A tyrosine lying directly beside a tryptophan, in a loop near the end of the chain, is the most distinctive residue of the site considered here. The target is a lactococcin 972 family bacteriocin from Micrococcales, possibly just one domain of it, and the binder is a 125-residue nanobody.

Target sequence: MRIKRNLITAGVAVSLLFGGSSAAFAATQYPAEGGTWQYGLDTWTPTASSSYQVGRCHGSTAKTSYGEVRSVNTAANSWSRASKAANYWGNSYYYRVC

Starting nanobody: DVQLVESGGGSVQAGGSLRLSCAASGKTSSIYLMGWFRQAPGKEREGVAAGFRRDGRTYYADSVKGRFTVSLDNAENTVYLQMNSLKPEDTALYYCAALTGPRRGGNAGDIFDYWGQGTQVTVSS

The two are predicted to dock like this:
């Protein structure tokens, strides 16, 4: 089964920002605009997160059934981060450049 | 190695109630989370309700809050969906789903490992 969401690119899953005793995977993508975009759902909390690092102004967004978090515009080479309490469905993840 | 079998579907008039069951078999000790999804013809599958086995936390779609209740019977490896105040828009094929072990998923919609074949719920006006 597959739940649709807005994704801009595809990539390789990597465990990153979530504290916890174990992690299976997070998605990692390498957007055409450059950099590394990582996103996913921590099924324990649960929390949806979107993080992005690139050599220009950027940001990231996590949207869940409980609302949306849009990171501030973030300086080149720093990680932008957005996290939001989530359900196990209906989550969307975004990145942007500015 | 987990099999899920739904039952309890059927036809009911609006305002009525149904109780769905989903029995899990196989390596059930690894089940971490069980939930219910539904799909109406021509629509995307959507989440309905989910529950943790260990601490009893539950989650609901907004469209069913207050009307549906998910519950788990760990001794019987069974998840239930009590569906009250049914409406014609609840008509769908209802699927049971299970997640084994805790995870941090990449794609939000692909976190459930096992799926049942579905049970039909039809609500007439």
């Amino acid at each position: 089964m597959r739940i649709k969401r807005n994704l801009i690119t595809a990539g390789v899953a990597v465990s990153l920002l979530f504290g916890g005793s174990s992690a299976a995977f997070a998605a990692t993508q390498y957007p055409a605009e450059g950099g590394t975009w990582q996103y996913g759902l921590d099924t324990w909390t649960p929390t949806a997160s979107s993080s992005y690092q690139v050599g220009r102004c950027h940001g990231s967004t996590a949207k869940t059934s409980y609302g949306e978090v849009r990171s501030v515009n973030t300086a080149a080479n720093s990680w932008s981060r957005a996290s939001k309490a989530a359900n196990y469905w209906g989550n969307s993840y975004y990145y942007r450049v500015c | 190695d987990v099999q899920l079998v739904e039952s309890g579907g059927g036809s009911v008039q609006a305002g009525g109630s149904l109780r769905l069951s989903c029995a899990a078999s196989g390596k059930t000790s690894s089940i971490y989370l069980m939930g219910w999804f539904r799909q109406a013809p021509g629509k995307e599958r959507e989440g309905v309700a989910a529950g943790f086995r260990r601490d009893g936390r539950t989650y609901y779609a907004d469209s069913v809050k207050g009307r549906f209740t998910v519950s788990l019977d760990n001794a019987e490896n069974t998840v239930y969906l009590q569906m009250n105040s049914l409406k014609p828009e609840d008509t769908a094929l209802y699927y049971c789903a299970a997640l084994t072990g805790p995870r941090r998923g990449g794609n939000a919609g692909d976190i459930f490992d096992y799926w049942g074949q579905g049970t039909q719920v039809t609500v007439s006006s």

The tyrosine is the target's Y88, and its neighbor is W89. Numbering runs sequentially along each chain and follows no antibody scheme. All structures and binding effects described here are predicted by computation, not measured in a laboratory.

Every substitution is made in the nanobody. Each variant is compared with the parent sequence, meaning the best design so far. The first parent is the starting nanobody, which has no reliably predicted position on the target.

## Variant 1: CDR2 and CDR3

R57->M + G106->M + G109->R + D110->N changes one CDR2 residue and three in CDR3, none with assignable contacts. The variant scores below the parent sequence. It too lacks a dependable pose, so contacts cannot explain the drop.

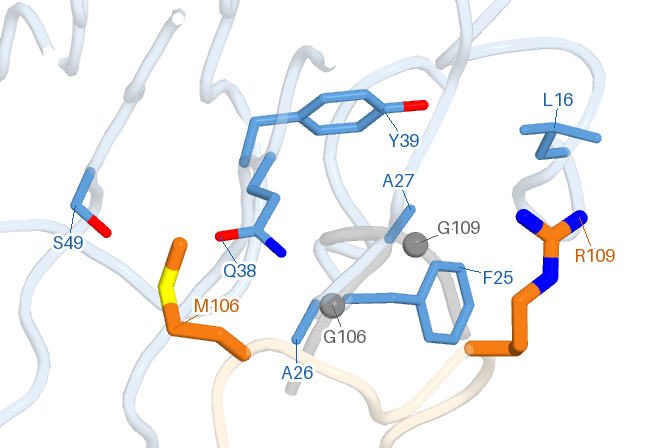
G106->M and G109->R near target F25, A26 and Y39, with the parent overlaid on the new pose, old side chains in gray, new ones in orange and target residues in blue. Only one of the repeated predictions is pictured each time, with dashes for its possible hydrogen bonds; only those that persist from model to model count as bonds in the text.

## Variant 2: position 109

G109->W puts the largest side chain in place of a CDR3 glycine with no known partner. The result is about level with the parent sequence, which stays. The placement remains uncertain, so added aromatic surface here is not enough to settle it.

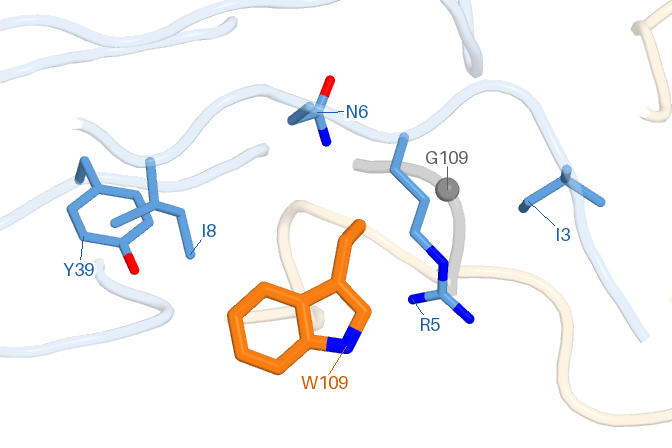
G109->W with target I3, R5, N6, I8 and Y39.

## Variant 3: two leucines

Y32->L + D110->L replaces a CDR1 tyrosine and a CDR3 aspartate, whose contacts are likewise undefined. This pair scores below the parent sequence. No trustworthy pose emerges, and neither leucine can be blamed individually.

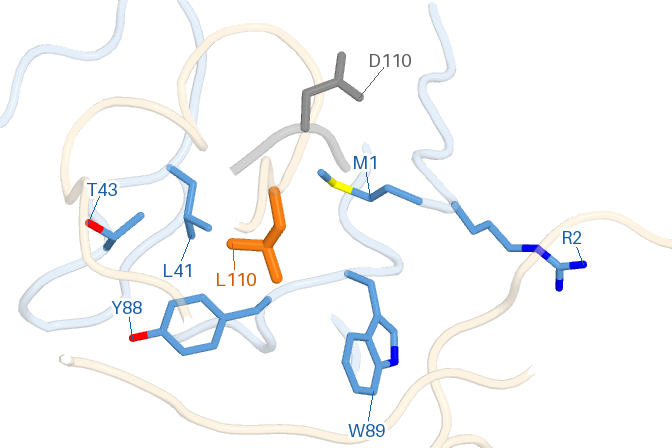
D110->L with target L41, T43, Y88 and W89.

## Variant 4: position 33

L33->V shortens a CDR1 side chain that has no established contact. The variant scores far above the parent sequence and takes its place.

A defined pose now appears, with V33 resting against target Y88. A small hydrophobic group suits an aromatic ring, but one contact hardly explains so large a change. More likely, valine helps the surrounding loops settle onto the target in this particular sequence.

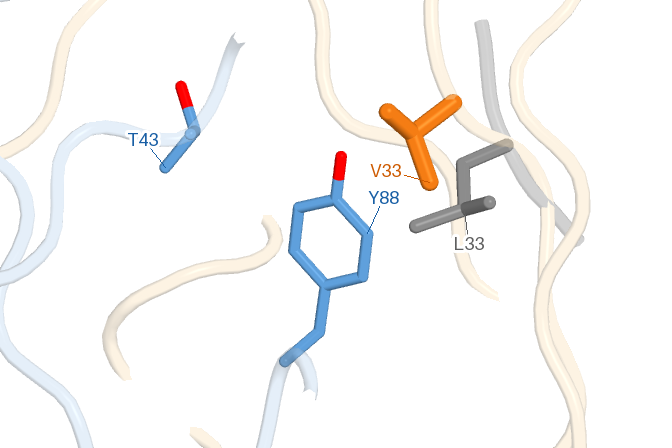
L33->V beside target T43 and Y88.

## Variant 5: two isoleucines

F52->I + R103->I alters a CDR2 phenylalanine that lies against target W44 and a CDR3 arginine that grazes target V14. The outcome falls below the parent sequence.

The pose moves, bringing I52 to target Y88 and I103 to target A23. Binder Y32 loses its hydrogen bond and packing with target T43. The new contacts may not repay the old ones, though the two substitutions cannot be separated.

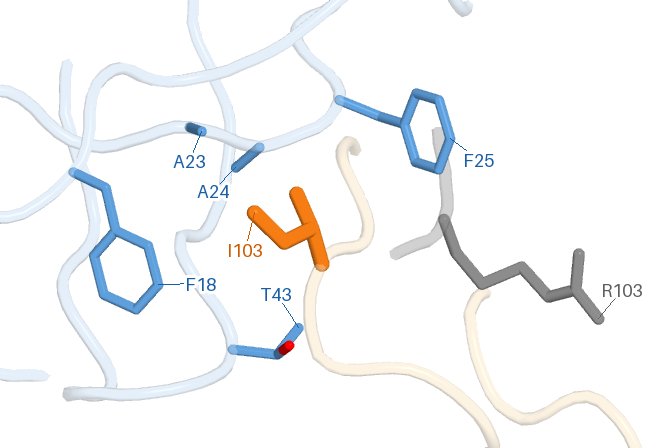
R103->I near target F18, A23, A24 and F25, with the parent overlaid on the new pose.

## Variant 6: positions 54 and 102

In R54->V + P102->R, the outgoing CDR2 arginine leans on target W44, while the CDR3 proline only brushes target V14. The variant scores above the parent sequence, and both substitutions are carried forward.

V54 keeps the W44 contact, and R102 has no consistent partner. Valine may cover the indole with less flexibility to lose, or removing proline may free CDR3. The contacts do not decide between these readings.

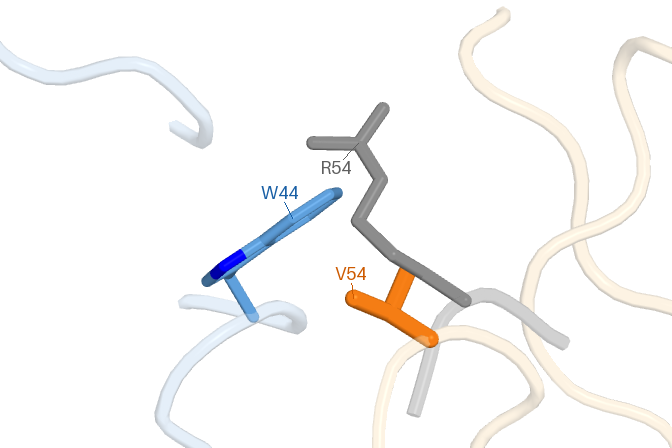
R54->V beside target W44.

## Variant 7: positions 50 and 110

A50->Y + D110->H changes a CDR2 alanine that sits against target W89 and an aspartate with no lasting target contact. It scores far below the parent sequence.

The defined pose is gone. Crowding is a plausible cause, since a tyrosine ring must fit where a methyl group already reaches W89, but H110 may contribute.

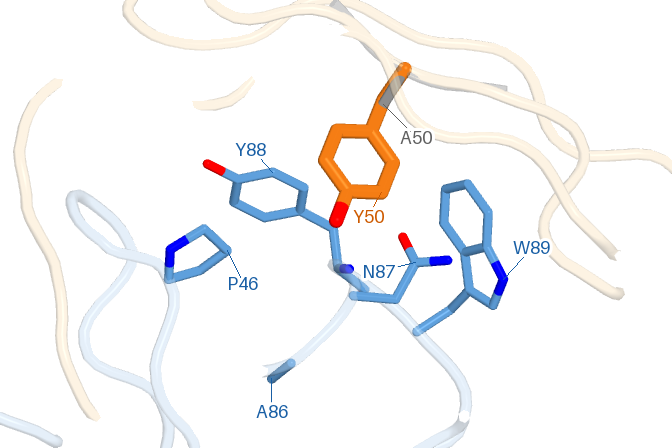
A50->Y near target P46, Y88 and W89, with the variant overlaid on the parent's pose.

## Variant 8: four loop positions

The next substitutions are R57->H + N107->H + G109->A + F112->R. In the parent, R57 hydrogen-bonds to the backbone of target W44 and T45, F112 packs against target Y88, and the other two have no regular partners. The variant lands far below the parent sequence.

It can no longer be placed with confidence. Histidine lacks arginine's reach, and arginine brings charge to an aromatic contact, so positions 57 and 112 are the likelier causes, although neither is tested alone.

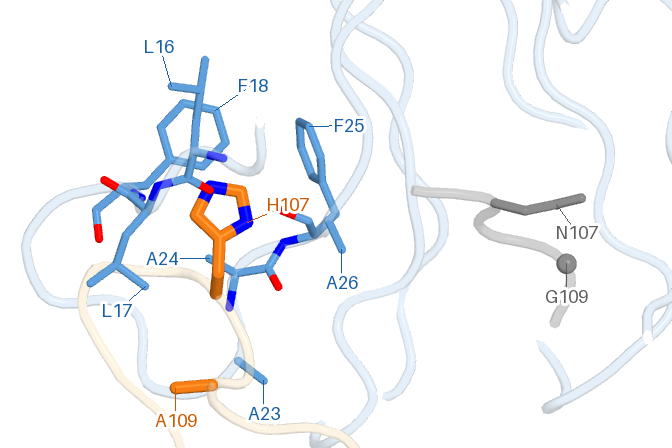
N107->H and G109->A near target L16, F18 and F25, with the variant overlaid on the parent's pose.

## Variant 9: position 103

R103->F replaces an arginine that by now makes no persistent target contact. This single change scores above the parent sequence and is kept.

The pose shifts, and F103 lies against target D42. Binder R102 now packs on D42 and forms a salt bridge with it, while the backbone of binder G101 hydrogen-bonds to target T43. In exchange, binder Y32 leaves T43 and binder V54 leaves target W44. Phenylalanine probably helps by seating CDR3 so that its neighbors can make these polar contacts.

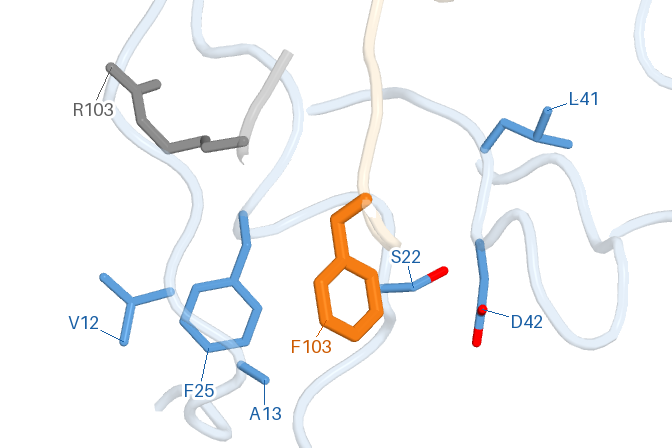
R103->F near target F25, L41 and D42, with the parent overlaid on the new pose.

## Variant 10: position 103 again

F103->V exchanges the ring lying against target D42 for a small branched group. Valine scores below the parent sequence.

V103 meets target A24, F25 and A26 in a shifted pose. Binder Y32 regains its hydrogen bond to target T43, and binder V54 returns to target W44. However, binder R102 stops packing on D42, and binder A108 leaves target W89. Hydrophobicity alone seems insufficient here, and the ring's shape probably matters.

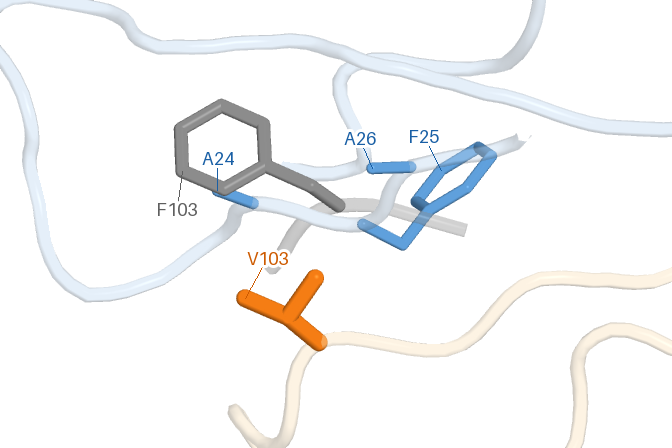
F103->V with target A24, F25 and A26, the parent overlaid on the new pose.

## Variant 11: along CDR3

L99->N + G101->R + F103->W + G105->N reworks much of the loop. L99 packs against target T43 and Y88, G101 bonds to T43 through its backbone, and F103 rests on target D42. G105 skims target N6, A26, A27, Y39 and G40. Together the changes score below the parent sequence.

R101 preserves the backbone bond, W103 contacts target F25 and D42, and N105 reaches target L16 and A27. Binder Y60 gains a backbone hydrogen bond to target N87, and binder I111 meets target L41. But N99 loses Y88 and only grazes T43. Giving up leucine's nonpolar packing may outweigh the gains, though no substitution is isolated.

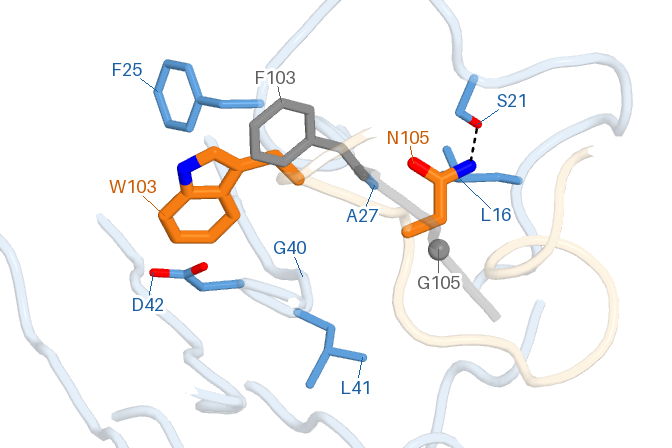
F103->W and G105->N with target L16, F25, A27 and D42.

## Variant 12: position 109 again

G109->D adds a negative charge where glycine has no stable target contact. It scores about the same as the parent sequence and is not adopted. Aspartate finds no partner either, consistent with a position outside the interface.

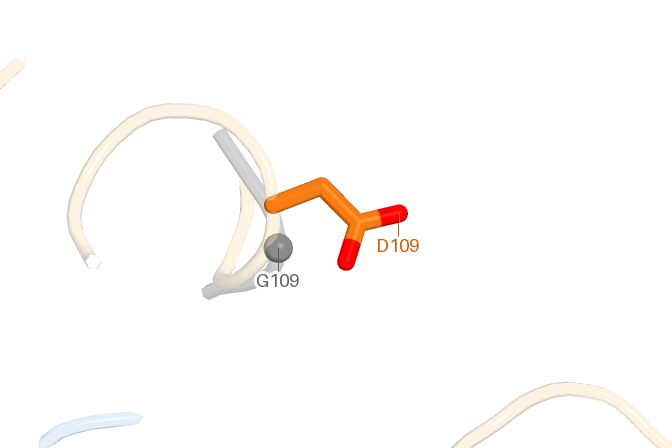
G109->D, with the parent overlaid on the new pose and no target residue close enough to draw.

## Variant 13: position 106

G106->A adds a methyl group to a residue that lightly touches target N6 and Y93. The variant scores neither clearly above nor below the parent sequence, which is retained. A106 packs against Y93, but binder A108 loses target W89, and the two effects may cancel.

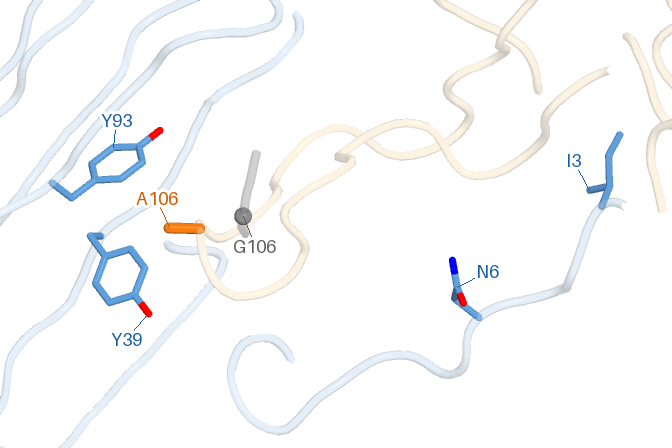
G106->A with target I3, N6, Y39 and Y93.

## Variant 14: position 105

G105->V enlarges the glycine that skims target N6, A26, A27, Y39 and G40. The outcome is essentially a tie, so the parent sequence stands.

V105 packs against target I8, A26, A27, Y39 and Y93, while binder A108 again loses target W89. There seems to be room for a side chain here, but extra contacts need not improve predicted binding.

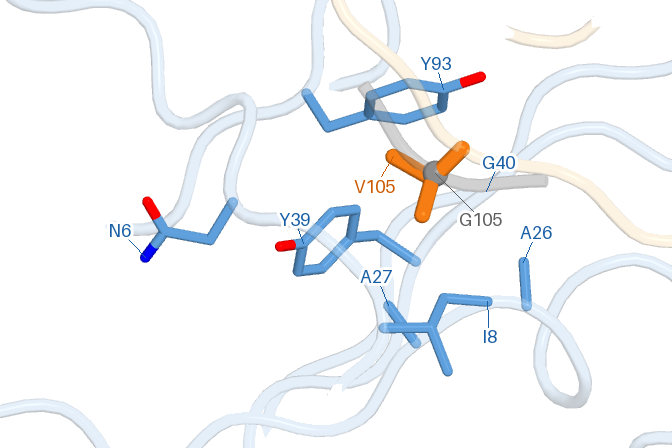
G105->V among target I8, A26, A27, Y39 and Y93.

## Variant 15: all three loops

Y32->L + V33->L + F52->N + G105->A removes two aromatic residues that lie against target W44. It also changes the valine on target Y88 and the lightly touching glycine at 105. The combination scores above the parent sequence, and all four substitutions are carried forward.

L32 packs on target T43, L33 on Y88 and A105 on target Y39, while N52 just reaches Y88. Binder R57 loses its bond to the W44 backbone, and binder A108 leaves target W89. Compact nonpolar groups may fit this pose better, but the credit cannot be divided. Position 33 is back to its starting leucine, so valine's earlier advantage apparently depends on the surrounding sequence.

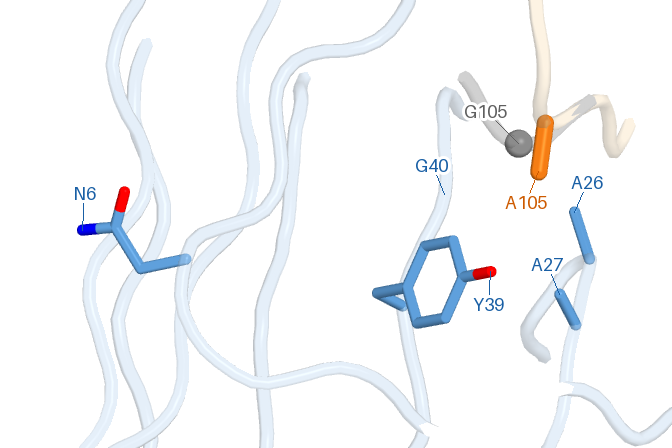
G105->A with target A26, A27, Y39 and G40.

## Variant 16: position 33 again

L33->W enlarges the side chain that rests on target Y88. Tryptophan scores far below the parent sequence.

W33 keeps Y88 and adds a hydrogen bond to the backbone of target T43, but the pose moves. Binder L32 slides from T43 to target W44, binder Y59 trades target P46 for W89, and binder A108 regains W89. The indole is probably too bulky for a space that accepts valine or leucine.

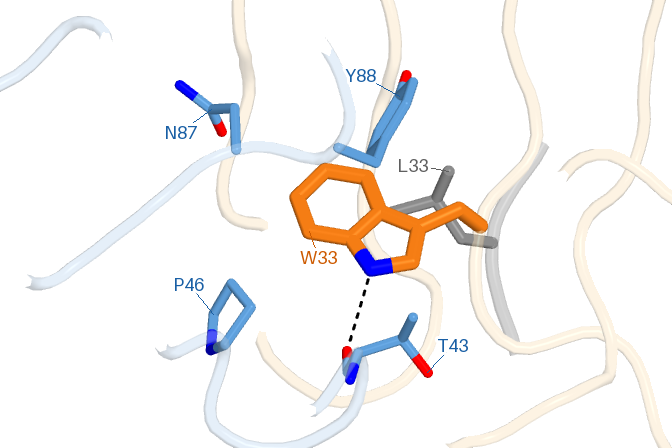
L33->W with target T43, P46, N87 and Y88.

## Variant 17: positions 99 and 104

L99->F + R104->M changes two residues that both pack against target T43. L99 also contacts target Y88, and R104 shares a backbone-to-backbone hydrogen bond with target L41. This variant scores far below the parent sequence.

No reliable pose survives. Methionine could in principle make the same backbone bond, which points toward crowding by F99 or the loss of arginine's side chain. Either or both may be responsible.

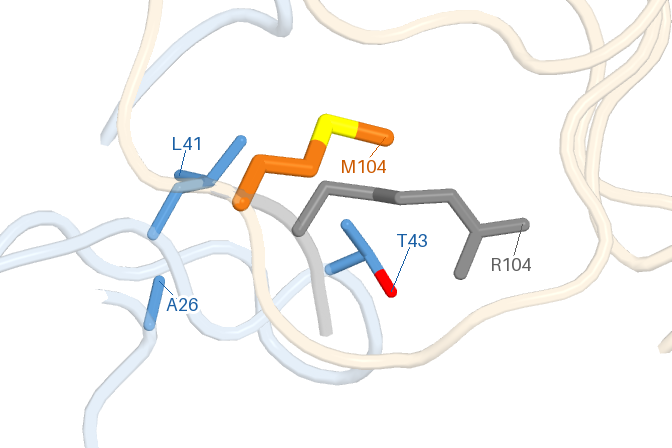
R104->M with target A26, L41 and T43.

## Variant 18: position 103 in a new background

F103->V is now made in a parent whose phenylalanine packs against target A24, A26 and D42. The result is far below the parent sequence.

V103 holds no consistent contact, and binder R102 again stops packing on D42. Binder R57 regains its bond to the backbone of target W44, and binder I111 reaches target Y88, evidently without compensating. Two backgrounds now suggest that the ring helps position its neighbor.

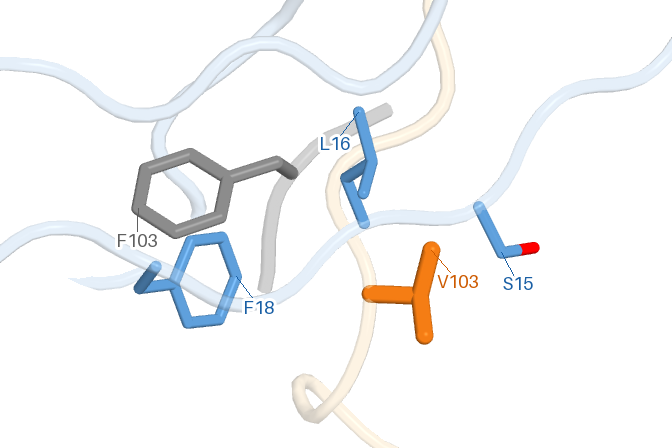
F103->V near target S15, L16 and F18, with the parent overlaid on the new pose.

## What the target asks of a binder

The best design overall is variant 15, which scores far above the starting nanobody and has a confidently predicted interface. Its net changes are Y32->L + F52->N + R54->V + P102->R + R103->F + G105->A.

Final nanobody: DVQLVESGGGSVQAGGSLRLSCAASGKTSSILLMGWFRQAPGKEREGVAAGNRVDGRTYYADSVKGRFTVSLDNAENTVYLQMNSLKPEDTALYYCAALTGRFRAGNAGDIFDYWGQGTQVTVSS

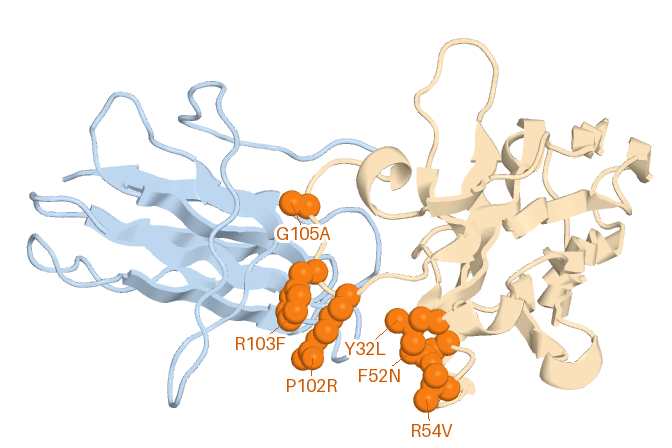
The final complex, with the target in pale blue, the binder in pale orange and side chains that differ from the start as orange spheres.

The predictions favor a binder that engages two target regions together. The first is the aromatic pair. Binder L33, Y59, L99 and F112 surround target Y88, while framework F37 and the small A50 meet target W89. This region appears to suit closely fitted hydrophobic side chains, with valine or leucine at 33.

The second runs from target Y39 to P46, where a strand passes into a loop. The backbones of binder G101 and R102 bond to target T43, which is also covered by binder L32, L99 and R104. Binder R104 pairs with the backbone of target L41, and binder R57 bonds to that of target T45. Binder A105 and I111 add packing on target Y39 and L41, respectively. At target D42, the favored arrangement is a positive charge at binder position 102 with phenylalanine beside it at 103, the ring also covering target A24 and A26.

The clearest things to avoid are tryptophan at 33 and valine at 103. Combined substitutions also argue, less directly, against bulk at 50, asparagine or phenylalanine at 99, and replacing R57, R104 or F112. Single changes at 105, 106 and 109 make little difference, so the predictions favor preserving the fit around target D42, T43 and Y88 over adding contacts at the edge.